Single and grouped edits to a three-helix minibinder against a DUF1828 domain protein

The target is a DUF1828 domain-containing protein from Ligilactobacillus salivarius.

Target sequence: MDRPLQNINDIDESKIIEVYDNLLWYKLPLDNGWTSYTLRAVDCMHDNVEIYNKDNVYSDDGYTLGVNFSHIPSERYDELRPIVKWYGCKIEDDGEVVLNTNKMRFGNPLLNMTLALSTIENYFEFSGKKGDYPYK
Starting minibinder, 68 residues: SDFYFFFGFDEEEVEIAMEALEGKSFEKIGEEMFEVILELYEKLGDRLSLQEIMNLVGQVAAYLKIQQ

Modelled complex:
């Protein structure tokens, strides 16, 4: 049975709160109706991860693939699409990583997106191809 | 084992993360990922930050995909 809310009786609520406290740094409503979430997590360039939300949509605004990995041609995004699907995410043609919560049960879309972005970074670090990873 | 593949983590940490991801449905892993993170935070939270745990999961997931 698909439920809009997860049964949390078997999950330690204090641990759920602690994960949120360790993940989210702050949020900021934007004047275009989106909300930005700045996370305590940092990316491979040592910038805090920022994720944007409006309604059921979460997005990285293409920062990981469009900025940090802009040297990777978009033809290679198909290598990543099965990977990010594990986290409920899709990669648009311009590199935007998107999560839509319409089909999620109780979930943490910020956590899932952060993991998807981390997996993308690690994929390129492990690829063995010269220049895939952006740091030296 | 392939522990040379995993940067910044020792063998025990990698094994714990591998076991936490084993038995999860790849079809539904996004829905189960919160449970994986809670399990790892319970087991490794005294030695790894949440960011380090998420990076460990990202490395293990990337490794598993590359090995397919």
């Amino acid at each position: 049975m698909d439920r809009p809310l997860q049964n949390i009786n078997d999950i330690d609520e204090s641990k759920i709160i602690e994960v949120y406290d360790n993940l989210l740094w702050y949020k900021l409503p934007l004047d275009n109706g989106w909300t930005s979430y700045t996370l305590r997590a940092v990316d491979c360039m040592h910038d805090n991860v920022e994720i944007y939300n409006k309604d059921n949509v979460y997005s990285d605004d293409g920062y990981t693939l469009g900025v940090n990995f802009s040297h990777i041609p978009s033809e290679r995004y198909d290598e990543l699409r099965p990977i990010v699907k594990w986290y409920g995410c899709k990669i648009e043609d311009d590199g935007e990583v998107v999560l839509n919560t319409n089909k999620m049960r109780f979930g943490n879309p910020l956590l899932n997106m952060t993991l998807a972005l981390s997996t993308i970074e690690n994929y390129f670090e492990f690829s063995g191809k010269k220049g895939d990873y952006p740091y030296k | 084992s392939d522990f040379y593949f995993f940067f910044g983590f020792d063998e025990e940490e990698v094994e714990i993360a591998m076991e936490a991801l084993e038995g999860k449905s790849f079809e539904k892993i996004g829905e189960e990922m919160f449970e994986v993170i809670l399990e790892l935070y319970e087991k490794l939270g005294d030695r790894l930050s949440l960011q380090e745990i998420m990076n460990l999961v990202g490395q293990v997931a990337a490794y598993l995909k590359i090995q397919q």

Every complex structure here is a computer prediction, and the binding outcomes are judged from those models, not from experiments.

1. The first variant carries four edits to the starting design, which serves as the reference: F5D in a loop, I29H and G30P in helix 2, and G58W in helix 3. Its predicted affinity is lower, so the reference stays as it was. Neither the reference nor the variant has a bound pose that can be trusted, so there are no contacts to explain the drop. The four edits also came together, so none can be singled out.

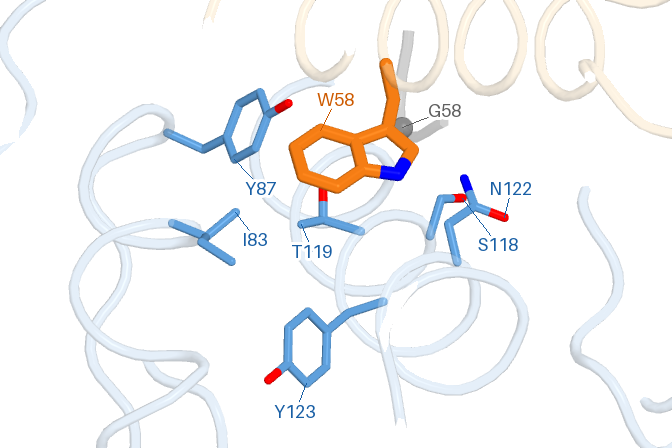
Gly58 (gray) replaced by tryptophan (orange) in G58W, with target residues Ile83, Tyr87, Ser118, Thr119, Asn122 and Tyr123 in blue. Dashes in these pictures mark polar contacts in a single prediction; the text follows the consensus of the predictions, so the two can differ.

2. The next variant has one edit, A62L, in helix 3. It is predicted to bind far more tightly and becomes the reference. The model now settles into a confident pose, in which Leu62 packs against target residues Ile83, Trp86, Thr119, Asn122 and Tyr123. A likely reason is size: leucine offers much more greasy surface than alanine to a patch that includes an aliphatic and two aromatic residues.

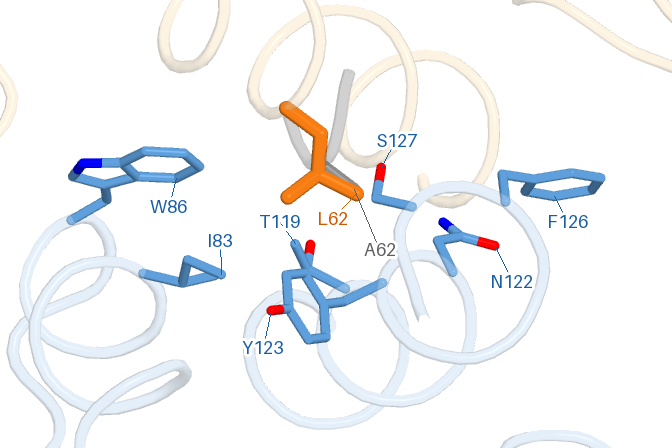
The A62L edit, with target residues Ile83, Trp86, Thr119, Asn122, Tyr123, Phe126 and Ser127.

3. This variant combines L50W and Q59M, both in helix 3. The pair is predicted to destabilize the complex severely, and the reference is kept. There, Leu50 sits against target Val19, Asn22 and Leu23, while Gln59 rests on target Asn122 and Phe126. The variant has no reliable pose, so both sets of contacts are lost from view. Tryptophan may be too bulky for the site that holds Leu50, but the data cannot separate its effect from that of Q59M.

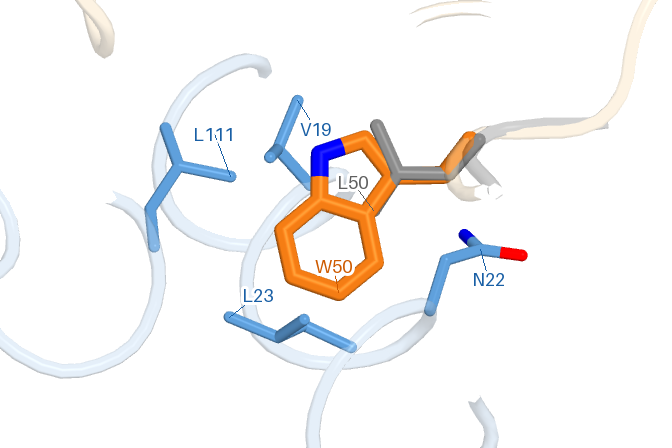
The L50W edit laid onto the earlier design's pose, with target residues Val19, Asn22, Leu23 and Leu111.

4. Two edits come together here: I29V in helix 2 and G58A in helix 3. The variant is expected to be a stronger binder and replaces the reference. Gly58 makes only slight contact with the target, whereas Ala58 packs on target Thr119 and Asn122. Val29 just grazes target Trp86 and Gly88, where Ile29 had no lasting contact. Elsewhere, binder Glu31 gains packing on target Phe106 and Phe34 on Ile8, while Asn55 loses a backbone hydrogen bond to Asn122 and Gln59 its packing there. The small methyl group at 58 may help, though the two edits are not tested apart.

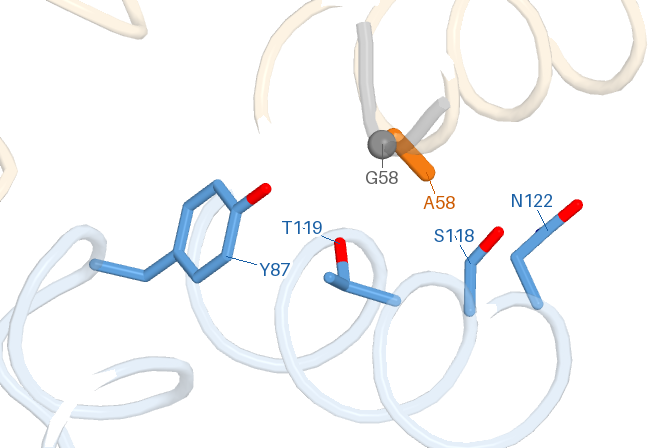
The G58A edit, with target residues Tyr87, Ser118, Thr119 and Asn122.

5. With A58W, the same helix 3 position goes from alanine to tryptophan. Predicted affinity is much lower, and the edit is not carried forward. Ala58 packs on target Thr119 and Asn122 in the reference; with Trp58 the confident pose disappears altogether. The probable cause is bulk, since a large ring system has to fit where a single methyl group sat close to the target.

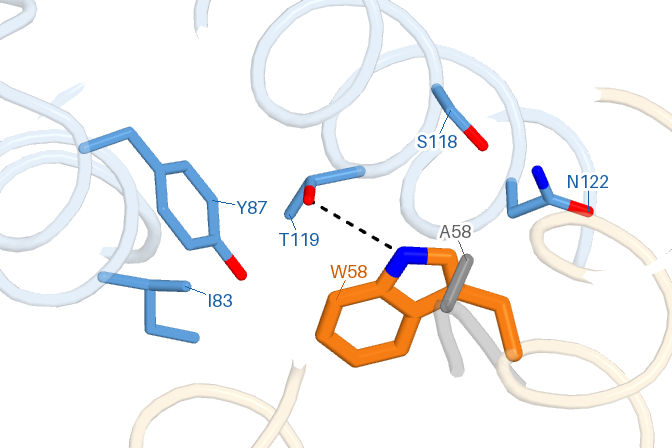
The A58W edit, with target residues Ile83, Tyr87, Ser118, Thr119 and Asn122.

6. Q51F changes a polar side chain in helix 3 to an aromatic one. This is predicted to diminish binding strongly, so the reference does not change. The Gln51 side chain hydrogen-bonds to the backbone of target Val42 and packs on Ala41. Phe51 keeps Ala41 and adds packing on target Asn22, Leu23 and Arg40, but its side chain cannot form the hydrogen bond. That loss probably outweighs the added contact. Binder Phe34, Asn55 and Ala58 also each lose a contact, with target Ile8, Ser118 and Asn122 respectively.

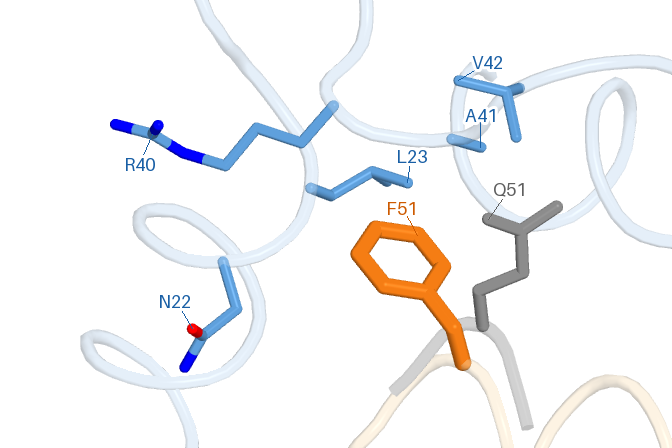
The Q51F edit, with target residues Asn22, Leu23, Arg40, Ala41 and Val42.

7. This variant pairs Q51A with A58S, both in helix 3. It is predicted to bind more weakly, and the reference stands. Ala51 still touches target Ala41 but has no side chain able to hydrogen-bond with the Val42 backbone. Ser58 gains hydrogen bonds to target Ser118 and Asn122, yet these do not rescue the design. Binder Asn55 loses its own hydrogen bond to Ser118, and Phe34 and Tyr41 lose packing on target Ile8 and Val19. The missing Gln51 hydrogen bond may be the main cost, but the pairing leaves that open.

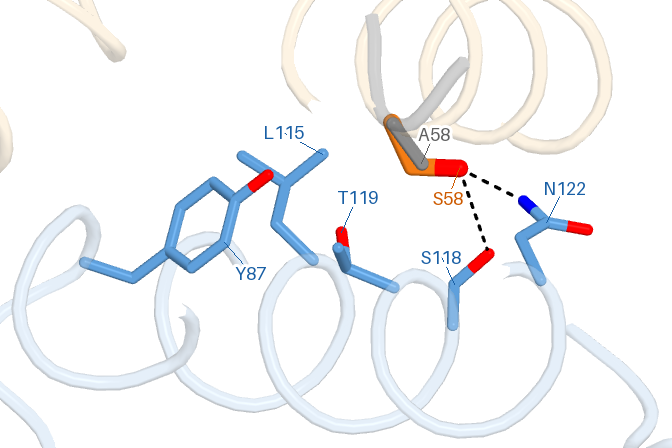
The A58S edit, with target residues Tyr87, Leu115, Ser118, Thr119 and Asn122.

8. In Y41K, a helix 2 tyrosine becomes lysine. The variant is expected to be a much weaker binder, and the reference is retained. Tyr41 hydrogen-bonds to target Glu18 and Asn22 and packs on Glu18 and Val19. Lys41 forms a salt bridge with Glu18, a sensible match of charges, but gives up the rest. It seems that one charge pair does not repay the loss of an aromatic ring that both packs and hydrogen-bonds. Binder Phe34 and Leu38 also shift their contacts.

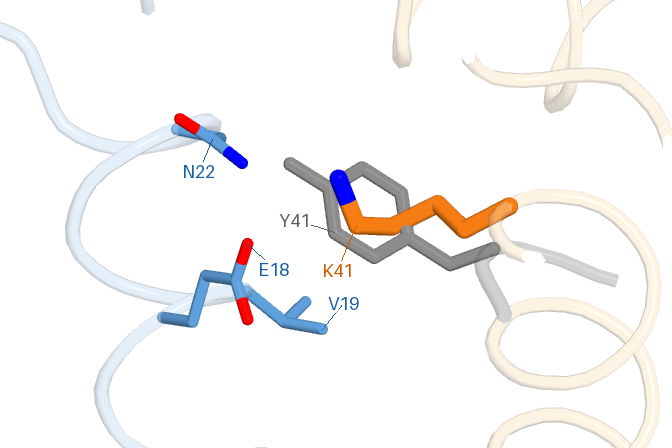
The Y41K edit, with target residues Glu18, Val19 and Asn22.

9. A58I places a branched aliphatic side chain at position 58. Predicted affinity falls sharply, and the edit is dropped. On paper the contacts improve: Ile58 packs on target Leu115 and Ser118 as well as Thr119 and Asn122. However, binder Asn55 loses its hydrogen bond to target Ser118, and Val57 its packing on Leu115. As with tryptophan here, the larger side chain may be crowding its surroundings.

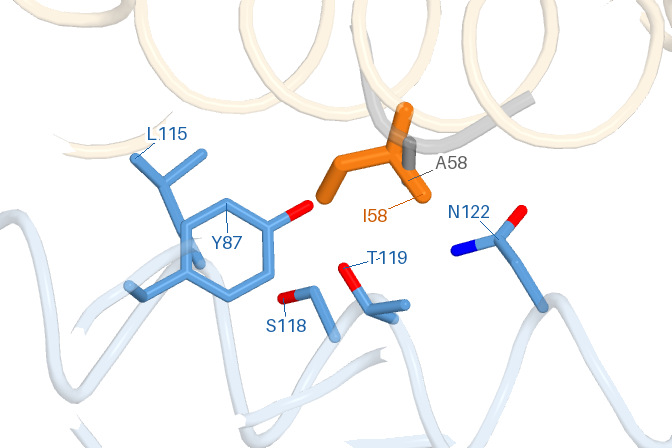
The A58I edit, with target residues Tyr87, Leu115, Ser118, Thr119 and Asn122.

10. L50T swaps a greasy helix 3 side chain for a smaller, more polar one. The edit is predicted to destabilize the complex by a wide margin, so the reference remains. Leu50 packs firmly on target Val19, Asn22 and Leu23; Thr50 only brushes Asn22 and Leu23. Threonine probably offers too little hydrophobic surface to fill the space. New packing from binder Leu38, Gln51 and Met54 does not make up for it.

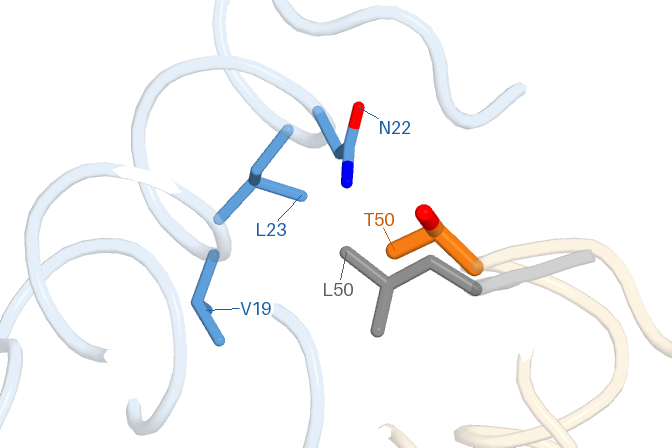
The L50T edit, with target residues Val19, Asn22 and Leu23.

11. K65E reverses the charge of a residue near the end of helix 3. The result is a far weaker predicted binder, and the reference is unchanged. The Lys65 side chain lies on target Trp86, but Glu65 makes no lasting contact with the target. The shorter, acidic chain is probably a poorer cover for that aromatic ring. Binder Gly30 also loses its backbone hydrogen bond to target Asn112.

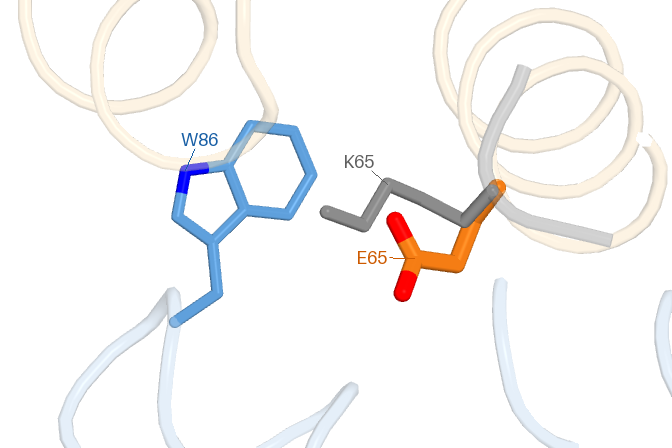
The K65E edit, with target residue Trp86.

12. Four edits arrive at once: M33S in helix 2, and M54I, A61V and K65Y in helix 3. Together they are predicted to boost binding, and the variant becomes the reference. Met33 packed on target Tyr87; Ser33 instead packs on Leu111 and hydrogen-bonds to Asn112. Ile54 keeps Met54's contacts with target Leu111, Thr114 and Leu115. Val61 adds Ile83 to the Trp86 contact of Ala61. Tyr65 packs on target Pro82, Ile83 and Trp86, and its side chain hydrogen-bonds to the Glu79 backbone. An aromatic residue at 65 looks well suited to this greasy patch, but the whole pose shifts and the credit cannot be divided.

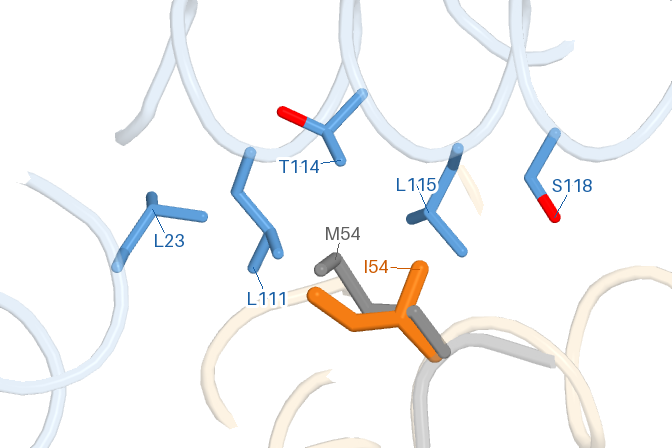
The M54I edit, with target residues Leu23, Leu111, Thr114, Leu115 and Ser118.

13. F34L trims an aromatic side chain in helix 2 to an aliphatic one. Predicted affinity is essentially unchanged, and the reference is kept. Phe34 packs on target Ile16, Val19, Asn108 and Leu111, and Leu34 holds on to Ile16 and Leu111 only. Leucine is still hydrophobic, which may be why the smaller contact set costs so little.

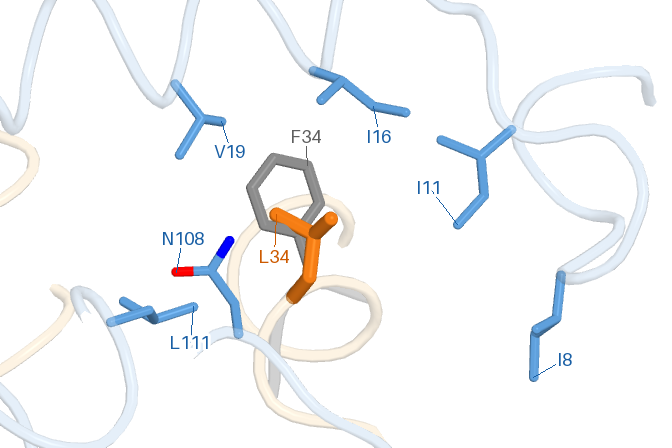
The F34L edit, with target residues Ile8, Ile11, Ile16, Val19, Asn108 and Leu111.

14. L62M returns to helix 3, exchanging leucine for the more flexible methionine. The variant is predicted to bind more weakly, leaving the reference in place. Met62 still packs on target Ile83, Thr119 and Tyr123 but loses Asn122. Binder Tyr4 and Tyr65 also lose packing, on target Tyr133 and Pro82. Both side chains are hydrophobic, so these modest changes explain the drop only in part.

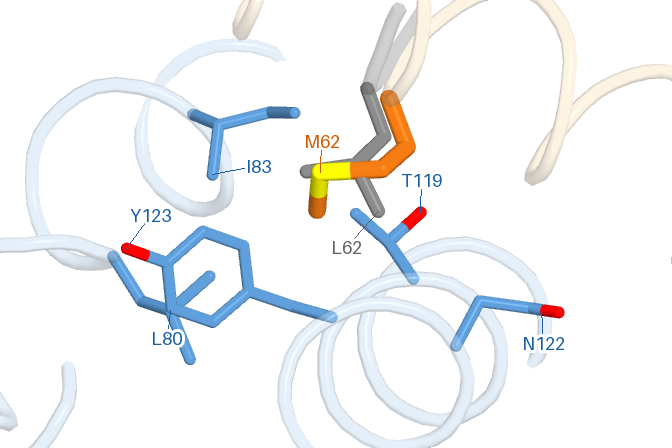
The L62M edit, with target residues Leu80, Ile83, Thr119, Asn122 and Tyr123.

15. This variant joins F7W in a loop, S33Y in helix 2, and Q51L and A58L in helix 3. Predicted affinity is far lower, and none of the four is kept. In the reference, Phe7 packs on target Phe126, Pro134 and Tyr135, Ser33 hydrogen-bonds to Asn112, Gln51 to the Val42 backbone, and Ala58 packs on Ser118 and Thr119. No trustworthy pose survives. Leucine at 51 cannot make the glutamine's hydrogen bond, which may contribute, but the edits cannot be separated.

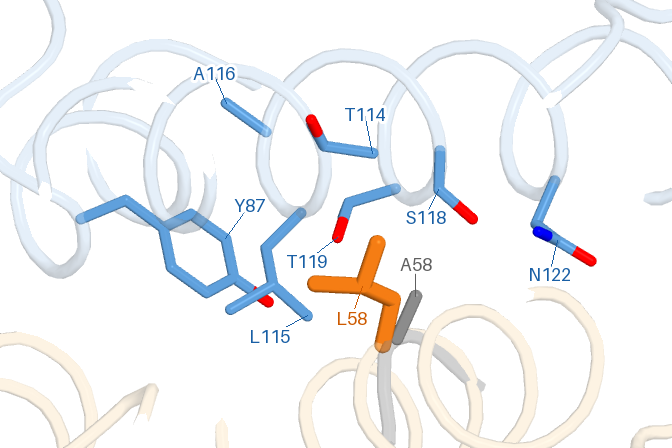
The A58L edit laid onto the earlier design's pose, with target residues Tyr87, Thr114, Leu115, Ala116, Ser118, Thr119 and Asn122.

16. F26P puts proline in place of phenylalanine in helix 2. It is predicted to stabilize the complex, and the edit is carried forward. Pro26 still packs on target Trp86, as Phe26 did. Around it, binder Glu27 gains packing on Trp86, Tyr41 a hydrogen bond to Asn22, and Ile66 packing on Ile83, while Ser33, Phe34 and Val61 each lose a contact. Proline is compact but nonpolar, which may be why it can keep its place on the tryptophan.

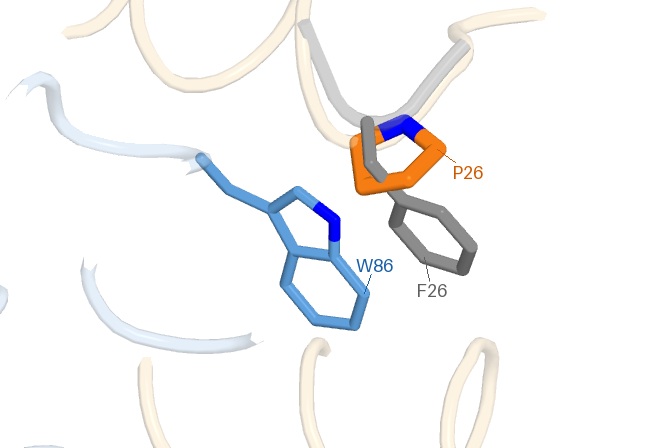
The F26P edit, with target residue Trp86.

That last variant is the overall best, with a far higher predicted affinity than the starting design. It carries F26P, I29V, M33S, M54I, G58A, A61V, A62L and K65Y.

Final design: SDFYFFFGFDEEEVEIAMEALEGKSPEKVGEESFEVILELYEKLGDRLSLQEIINLVAQVVLYLYIQQ

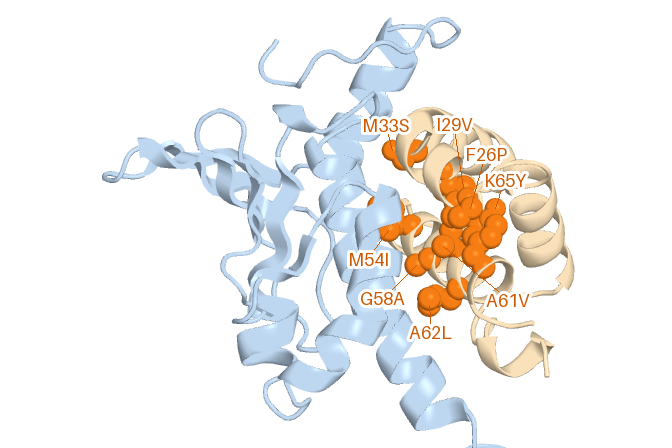
The whole final complex, target in pale blue and binder in pale orange, with side chains that differ from the start as orange spheres.

What does this target want from a binder? The predictions favor a greasy helix 3 with a few well-placed polar groups. Position 62 wants leucine: alanine and methionine both do worse. Position 50 also favors leucine, against target Val19, Asn22 and Leu23; threonine fails there, and tryptophan fails alongside Q59M. Position 58 needs to stay small. Alanine is the best choice seen, tryptophan and isoleucine are costly, and the evidence against serine and leucine comes only from grouped edits.

Position 51 calls for glutamine, whose side chain reaches the Val42 backbone. Phenylalanine is clearly worse, while alanine and leucine fail only in company. In helix 2, position 41 favors tyrosine, which can pack and hydrogen-bond near target Glu18 and Asn22, over lysine. Position 34 needs a hydrophobic side chain, with phenylalanine and leucine about equal.

Around target Trp86, proline at 26 is favored over phenylalanine, and glutamate at 65 is best avoided. Tyrosine at 65 looks promising, as do serine at 33, isoleucine at 54 and valine at 61, but those four were only tested together. The broader caution is that extra contacts alone do not promise a better predicted binder: Q51F and A58I both gained some and still fell well behind.